Q: The target is Abitram from Dictyostelium discoideum: MRTLIERYYSQYYFIDTTITDPNLTEDQYVNQHTNELAVIGVAPSHPVLQQEISKIEFKENAINNEVSGVRKTGGFKLQSNTILCVITCSNGKEYFLRSCIKGKLLEINKELINNPSLLKTNHATSGFLAIVEPMIKDKFMENPGLIKFEEYHKLRNIPIQKGPVFLKDNTNDED

The starting nanobody, numbered sequentially along its chain, is: EVQLVESGGGLVQPGGSLRLSCAASGFTFSKYWMYWVRQAPGKGLEWVSEISPRGGYTKYPDSVKGRFTISRDNAKNTLYLQMNSLRPEDTAVYYCAKGSDFWEYDYGSADMDVRGQGTLVTVSS

Here is the predicted structure of the unmutated complex.
Amino acid sequence: MRTLIERYYSQYYFIDTTITDPNLTEDQYVNQHTNELAVIGVAPSHPVLQQEISKIEFKENAINNEVSGVRKTGGFKLQSNTILCVITCSNGKEYFLRSCIKGKLLEINKELINNPSLLKTNHATSGFLAIVEPMIKDKFMENPGLIKFEEYHKLRNIPIQKGPVFLKDNTNDED
Amino acid sequence: EVQLVESGGGLVQPGGSLRLSCAASGFTFSKYWMYWVRQAPGKGLEWVSEISPRGGYTKYPDSVKGRFTISRDNAKNTLYLQMNSLRPEDTAVYYCAKGSDFWEYDYGSADMDVRGQGTLVTVSS
Repeated sequence: MRTLIERYYSQYYFIDTTITDPNLTEDQYVNQHTNELAVIGVAPSHPVLQQEISKIEFKENAINNEVSGVRKTGGFKLQSNTILCVITCSNGKEYFLRSCIKGKLLEINKELINNPSLLKTNHATSGFLAIVEPMIKDKFMENPGLIKFEEYHKLRNIPIQKGPVFLKDNTNDED
Repeated sequence: EVQLVESGGGLVQPGGSLRLSCAASGFTFSKYWMYWVRQAPGKGLEWVSEISPRGGYTKYPDSVKGRFTISRDNAKNTLYLQMNSLRPEDTAVYYCAKGSDFWEYDYGSADMDVRGQGTLVTVSS
């Protein structure tokens, strides 16, 4: 049985191709829903997931991007490399997380501000970073730095992993 | 006016160490990304290191990774480069450079149009 992610999402990853050290990957996932919106989050290989997180900060304009406002043109436009948030760890180390795609910011996950641990415990689910309306929906791979799910797993030599909560063959409740 | 003054260069044997300093003035040092770049004789500029405004993010090219360490002291408006295990190919004039504001890093390549006069590092037996 396919997971909800496999059924309703096309899965991509955003990588920095200038980083050749396999232990220094700051990869992000981009899950494009069948409604064309993209969910942006931290890939399971991201080093921040092994750190004690002190704080997650979003750009002020991203925080103030309210859905209730009637926005004129030119709202929160994003380039693929636009920094959405900065994660500060207890040792002072910083990680910069990006939009990954060109488009318009619809929503950030404000729960991360008050509960940063959610990023680590639920990075593929309720610990997502943002929802973005892509500028290019029918030629999605024209967003720079994206690679498809299968190519990503070959590149990083990682076994194929779907969101752990949604794998039906992993619902062994007899544990 | 923005001023960046490098110091700490000199002659050193292969395998030796040097610590470069860059004194900054004329801007709010703690708000900006900072860089070290170098220029070997007859060559173009090569970036050597970058550091975030708060000091929590650093990046190095493979040519210096593991040997060089960038740091900053925002209370003293000073940028540092600790260079260990120096090699003859590290011979260059080293410059510090002012980058973009904290959140503006993602709008382009590092904006390194402001740099000091440099300090010469010579690695020779």

A: All effects on binding are estimated from computed structures, and none has been tested by experiment.

Q: What does D106→F do in the binder's CDR3?

A: This variant scores far below the starting design, which remains the parent. Binder D106 lies against target N81 and T82 and hydrogen-bonds to the T82 backbone. With phenylalanine, the nanobody cannot be placed reliably on the target. A bulky ring may fit this polar spot poorly, but there are no trustworthy new contacts to confirm that.

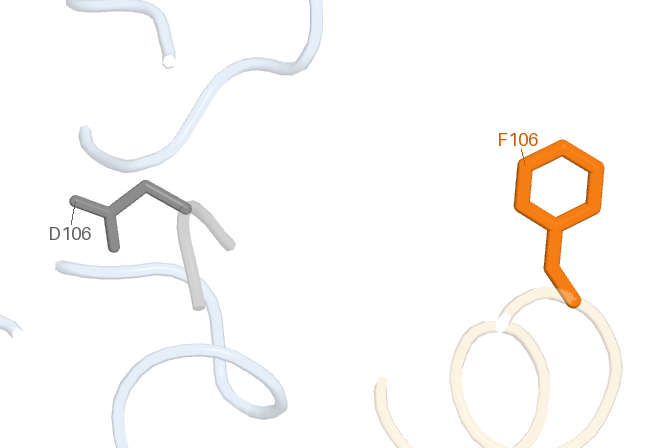
D106→F is shown with the old binder overlaid on the new pose, the old side chain gray and the new one orange; target residues, blue in close-ups, are too distant to appear. These views use one predicted model apiece and draw its polar contacts as dashes; the discussion ignores those that don't recur across predictions.

Q: What about Y105→S together with D106→T?

A: The pair is predicted to bind more tightly and becomes the parent. Binder Y105 rests on target I83 and R98, which serine only grazes. Binder T106 keeps the contact with target N81 but loses those with T82. Over in CDR2, binder Y57 gains packing against target E26 and E94, plus a hydrogen bond to E26. Smaller CDR3 residues may let the nanobody settle better, though neither substitution can be credited alone.

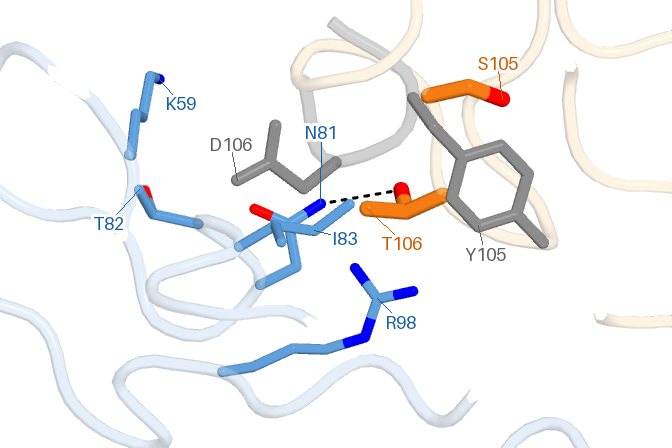
Y105→S and D106→T are shown with target K59, N81, T82, I83 and R98.

Q: How does T58→Y in CDR2 fare?

A: It scores about level with the parent and is not kept. Binder T58 has no lasting contact with the target, whereas tyrosine reaches target K93. Leaning on a flexible lysine apparently adds little.

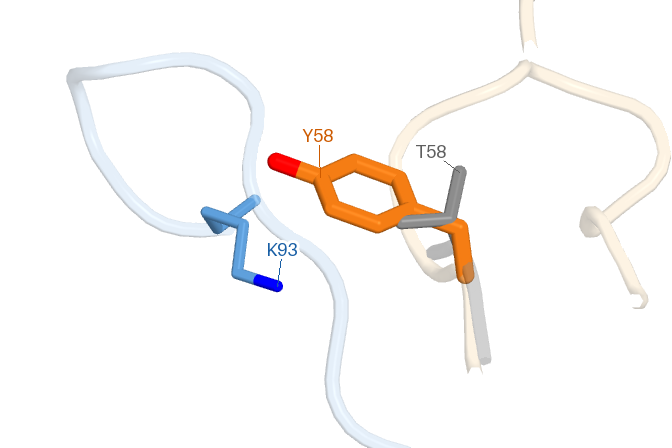
T58→Y is shown beside target K93.

Q: And Y107→W with S109→T, both in CDR3?

A: This variant scores above the parent and replaces it. Binder Y107 only brushes target D16 and T18, but tryptophan spreads across target F14, I15, D16, T18, N81 and R98. Binder K59 also gains a hydrogen bond to target T18. Position 109 makes no steady contact either way, so the larger ring is the likelier cause, although the two substitutions are not separated.

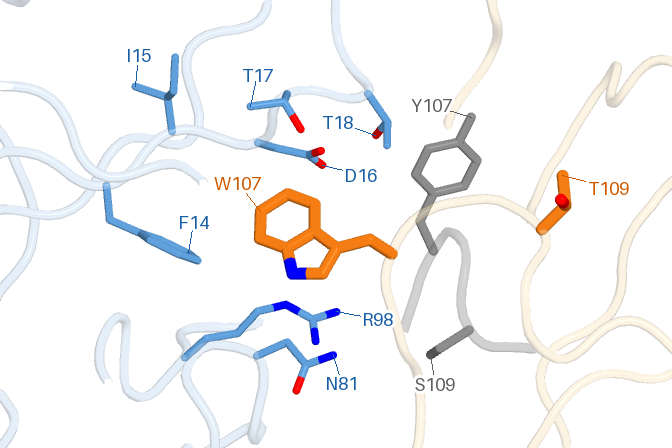
Y107→W and S109→T are shown with target F14, I15, D16, T17, T18, N81 and R98.

Q: What happens with the framework substitutions D62→N and K65→Y, plus T109→S?

A: Predicted binding is essentially unchanged, so the parent stays. Binder N62 keeps the hydrogen bond and packing with target T20 while removing a negative charge near target D21. Binder Y65 trades lysine's salt bridge to D21 for a hydrogen bond and packing, so the charge effects may cancel. Position 109 still makes no steady contact. Elsewhere, binder W103 picks up target E57 and binder W107 loses target T18.

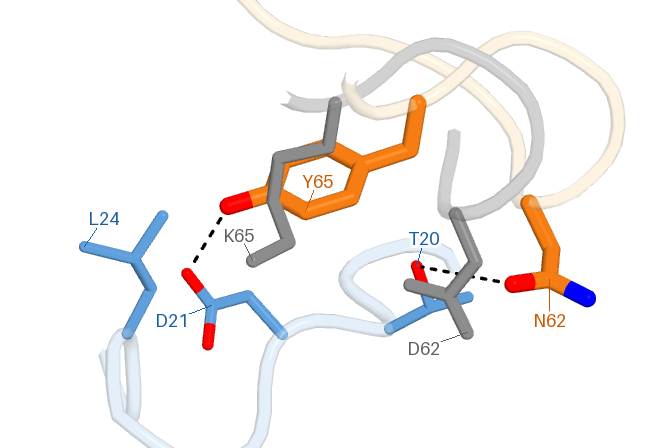
D62→N and K65→Y are shown with target T20, D21 and L24.

Q: What does K65→Y do alone?

A: It scores about the same as the parent and is set aside. The salt bridge to target D21 gives way to packing on target L24. Binder D62 gains contacts with target I19 and the T20 backbone, while binder K59 loses its hydrogen bond to target T18. This looks like an even exchange.

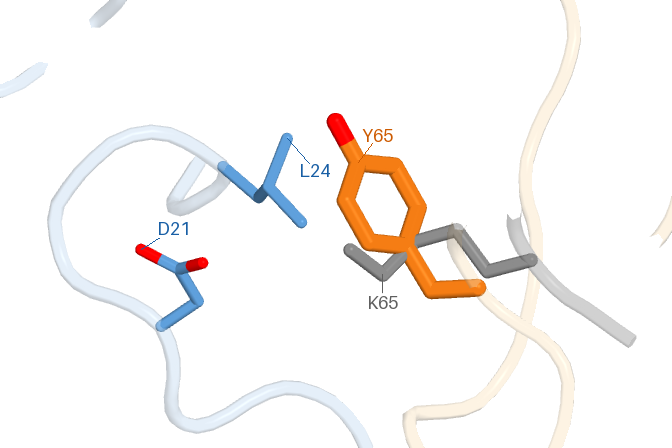
K65→Y is shown with target D21 and L24.

Q: How about W103→F in CDR3?

A: The variant is predicted to bind far more weakly, so tryptophan stays. Binder W103 sits against target F58, K59, I83 and C85. Phenylalanine touches all of these plus E57 and V86, so the local contacts do not explain the drop. Elsewhere there are gains and losses, including the loss of binder K59's bond to target T18 and binder W107's packing on target D16. Perhaps the larger indole fills this mostly hydrophobic patch better.

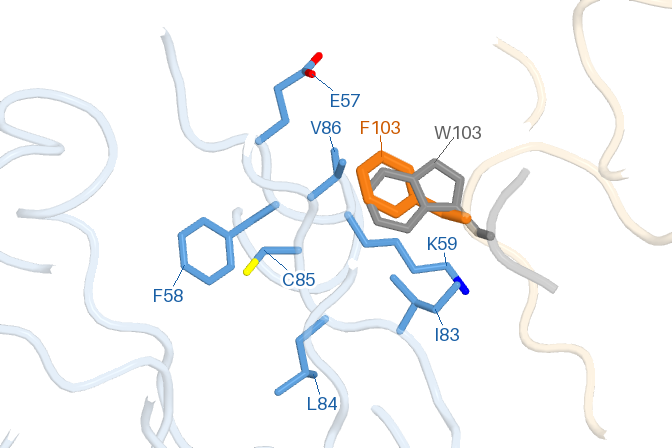
W103→F is shown with target E57, F58, K59, I83, L84, C85 and V86.

Q: And D62→N on its own?

A: There is no appreciable change in score, and the parent is retained. Asparagine keeps the hydrogen bond to target T20 and removes the like charge near target D21, but no longer packs against T20. Binder S105 gains hydrogen bonds to target N81, while binder W107 loses target D16 and T18. Any relief of repulsion seems small or offset.

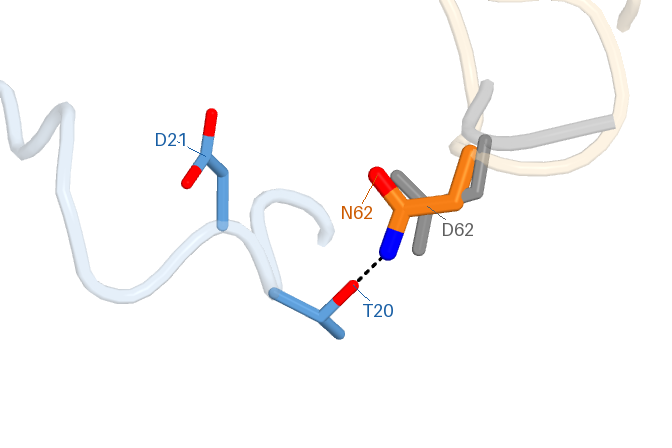
D62→N is shown with target T20 and D21.

Q: What comes of S105→D with T109→S?

A: The variant scores roughly even with the parent and is not carried forward. Binder S105 has a backbone hydrogen bond to target R98, whereas aspartate bonds to target T82. Position 109 has no steady partner. Binder E104 loses its salt bridge to target K59, and binder W107 loses target T18, but the new bond may compensate.

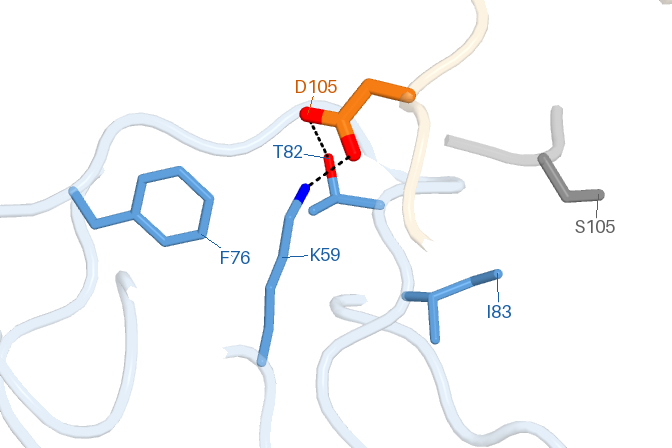
S105→D is shown with target K59, F76, T82 and I83, the old binder overlaid on the new pose.

Q: What about S105→H?

A: It scores slightly above the parent and takes its place. Histidine keeps the backbone hydrogen bond to target R98 and adds one from its side chain. That extra link plausibly explains the small gain, even though binder W107 loses its packing on target T18.

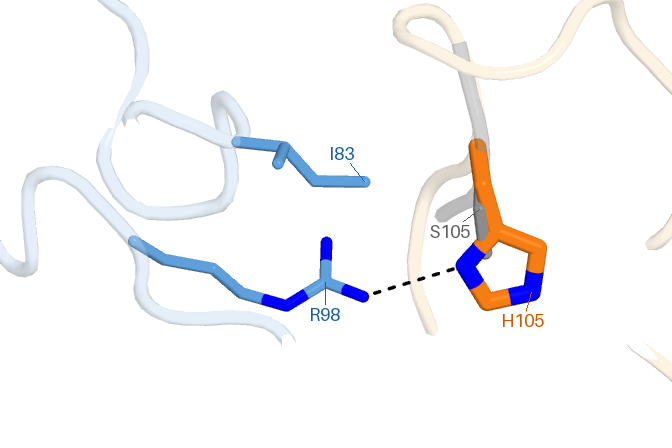
S105→H is shown with target I83 and R98.

Q: How does H105→S combined with T109→S compare?

A: Weaker binding is predicted, so the parent stands. Binder S105 only skims target I83 and R98, without histidine's hydrogen bonds. Binder W107 loses target F14, although binder W103 gains target V86. Since position 109 makes no steady contact, losing histidine is the likelier cause.

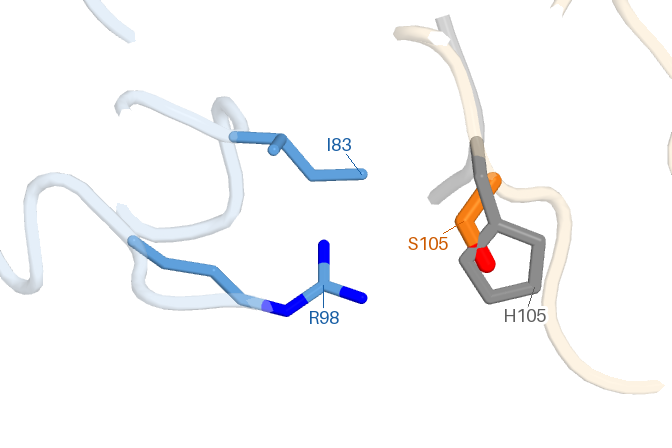
H105→S is shown with target I83 and R98.

Q: And T58→I alongside H105→S and T109→S?

A: This also scores below the parent and is dropped. Neither binder I58 nor S109 engages the target consistently. Binder S105 retains the backbone bond to target R98 but lacks the side-chain one. Binder K59 loses its links to target D16 and T18, and binder D62 its hydrogen bond to target T20. The thinner polar network may explain the decline, which cannot be assigned to one substitution.

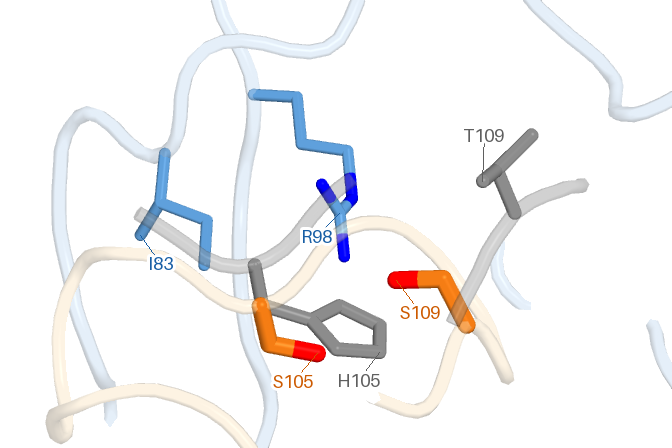
H105→S and T109→S are shown with target I83 and R98.

Q: What do D62→N and K65→Y do in the current parent?

A: Together they are predicted to bind slightly more tightly, and both are kept. Binder N62 preserves the hydrogen bond to target T20 and adds packing on T20 and D21. Binder K65 hardly reaches target D21 or L24 in this parent, while tyrosine rests on L24. These substitutions are neutral in the earlier parent, where K65 has a salt bridge to give up; its absence here may tip the balance.

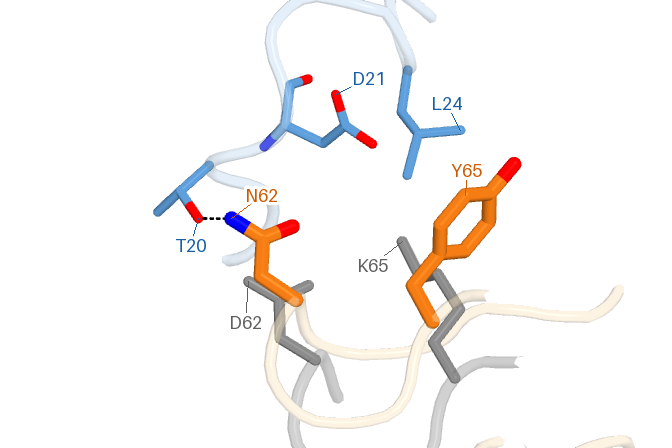
D62→N and K65→Y are shown near target T20, D21 and L24.

Q: What is the effect of S100→T with T109→S?

A: The score hardly moves, and the parent stays. Neither CDR3 position holds a steady contact with the target before or after, which fits the indifference to these conservative swaps.

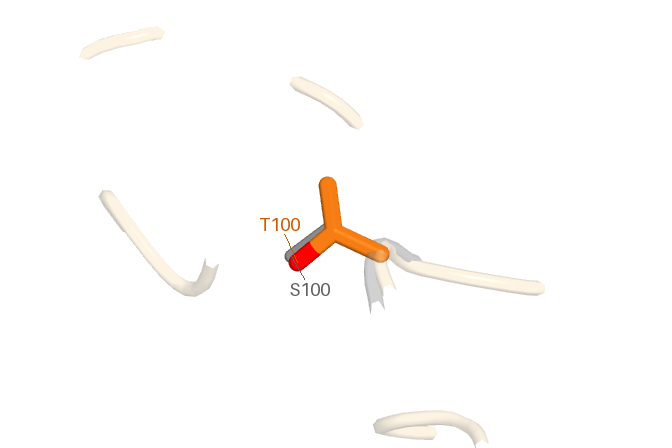
S100→T is shown with no target residue near enough to draw.

Q: How does G56→T in CDR2 turn out?

A: It scores below the parent and is not adopted. Binder G56 hydrogen-bonds through its backbone to target E94, including a backbone-to-backbone bond. Threonine touches target G92, K93 and E94 and forms its own bond to E94, but the backbone pairing disappears. So do binder S52's hydrogen bond to target E94 and binder R54's salt bridge to target E57. A branched side chain probably nudges the loop out of position.

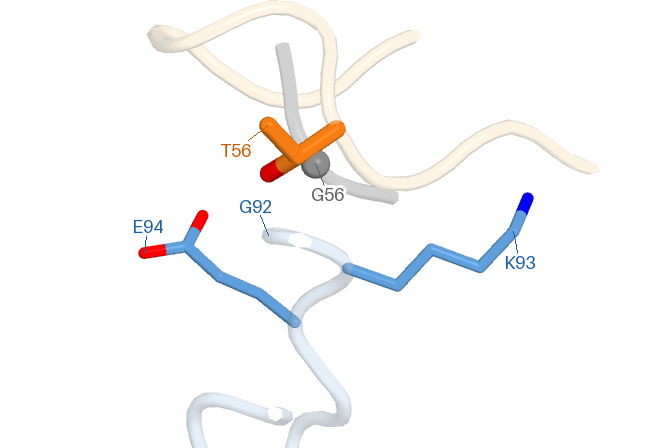
G56→T is shown with target G92, K93 and E94.

Q: What about N62→Q, S100→T and T109→P together?

A: Predicted binding is on a par with the parent, which is kept. Binder Q62 only grazes target T20, giving up asparagine's hydrogen bond and packing. Binder Y65 gains a hydrogen bond and packing with target D21, and binder T106 touches target N81, possibly making up the difference. Positions 100 and 109 still lack steady contacts.

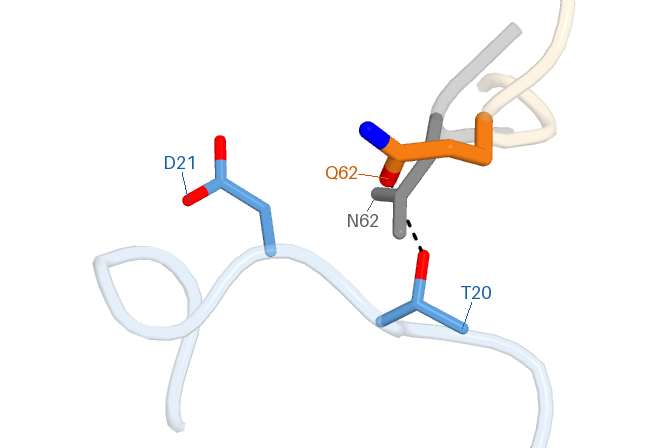
N62→Q is shown with target T20 and D21.

Q: And W33→L in CDR1 with G56→N?

A: This variant scores far below the parent and is discarded. Binder L33 still touches target F96, though leucine offers less surface than tryptophan. Binder N56 keeps the backbone pairing with target E94 and adds a bond to the backbone of target G92. However, binder R54 loses its salt bridge to target E57 and its packing on E94, and binder K59 loses its bond to target T18. New contacts, including a salt bridge from binder E50 to target R98, apparently fail to compensate. Either substitution, or both, could be responsible.

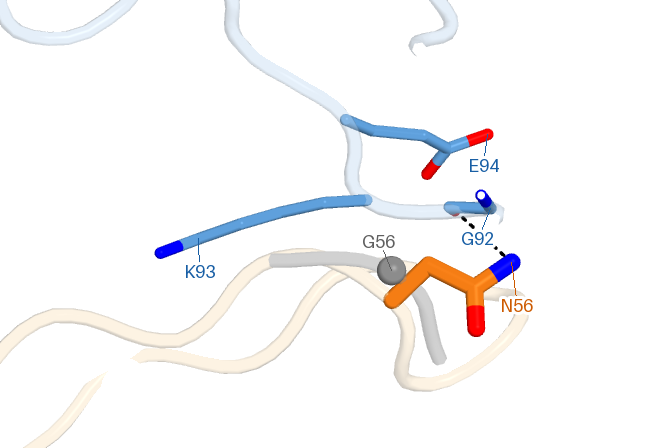
G56→N is shown with target G92, K93 and E94.

Q: Which design comes out best overall?

A: The best carries D62→N, K65→Y, Y105→H, D106→T, Y107→W and S109→T. It is predicted to bind far more tightly than the start, with a confidently modeled interface. Its sequence is: EVQLVESGGGLVQPGGSLRLSCAASGFTFSKYWMYWVRQAPGKGLEWVSEISPRGGYTKYPNSVYGRFTISRDNAKNTLYLQMNSLRPEDTAVYYCAKGSDFWEHTWGTADMDVRGQGTLVTVSS

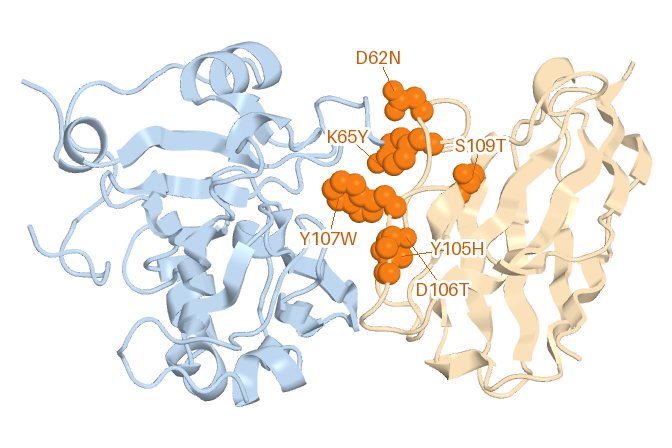
The whole final complex is shown with the target pale blue, the binder pale orange and the side chains that differ from the start as orange spheres.

Q: What does this target want from a binder?

A: The predictions favor large aromatics over the target's strands and neighboring loops. Binder W33, Y57 and F102 gather around target F96, binder W103 covers target F58, K59, I83, C85 and V86, and binder W107 lies on target F14, D16 and R98.

They also favor well-placed polar groups around that core. Binder S52 and the G56 backbone hydrogen-bond to target E94, binder R54 pairs with target E57 and E94, binder K59 with target D16, and binder E104 with target K59. Smaller gains come from histidine at binder position 105, bonding to target R98, and, with that in place, from binder N62 and Y65 together beside target T20, D21 and L24. Binder positions 58, 100 and 109 appear to matter little.

The predictions argue against phenylalanine at binder position 106, shrinking W103 to phenylalanine, threonine in place of G56, and W33→L combined with G56→N. Touching more target residues is not enough: the favored designs keep their tryptophans and the CDR2 backbone pairing with target E94.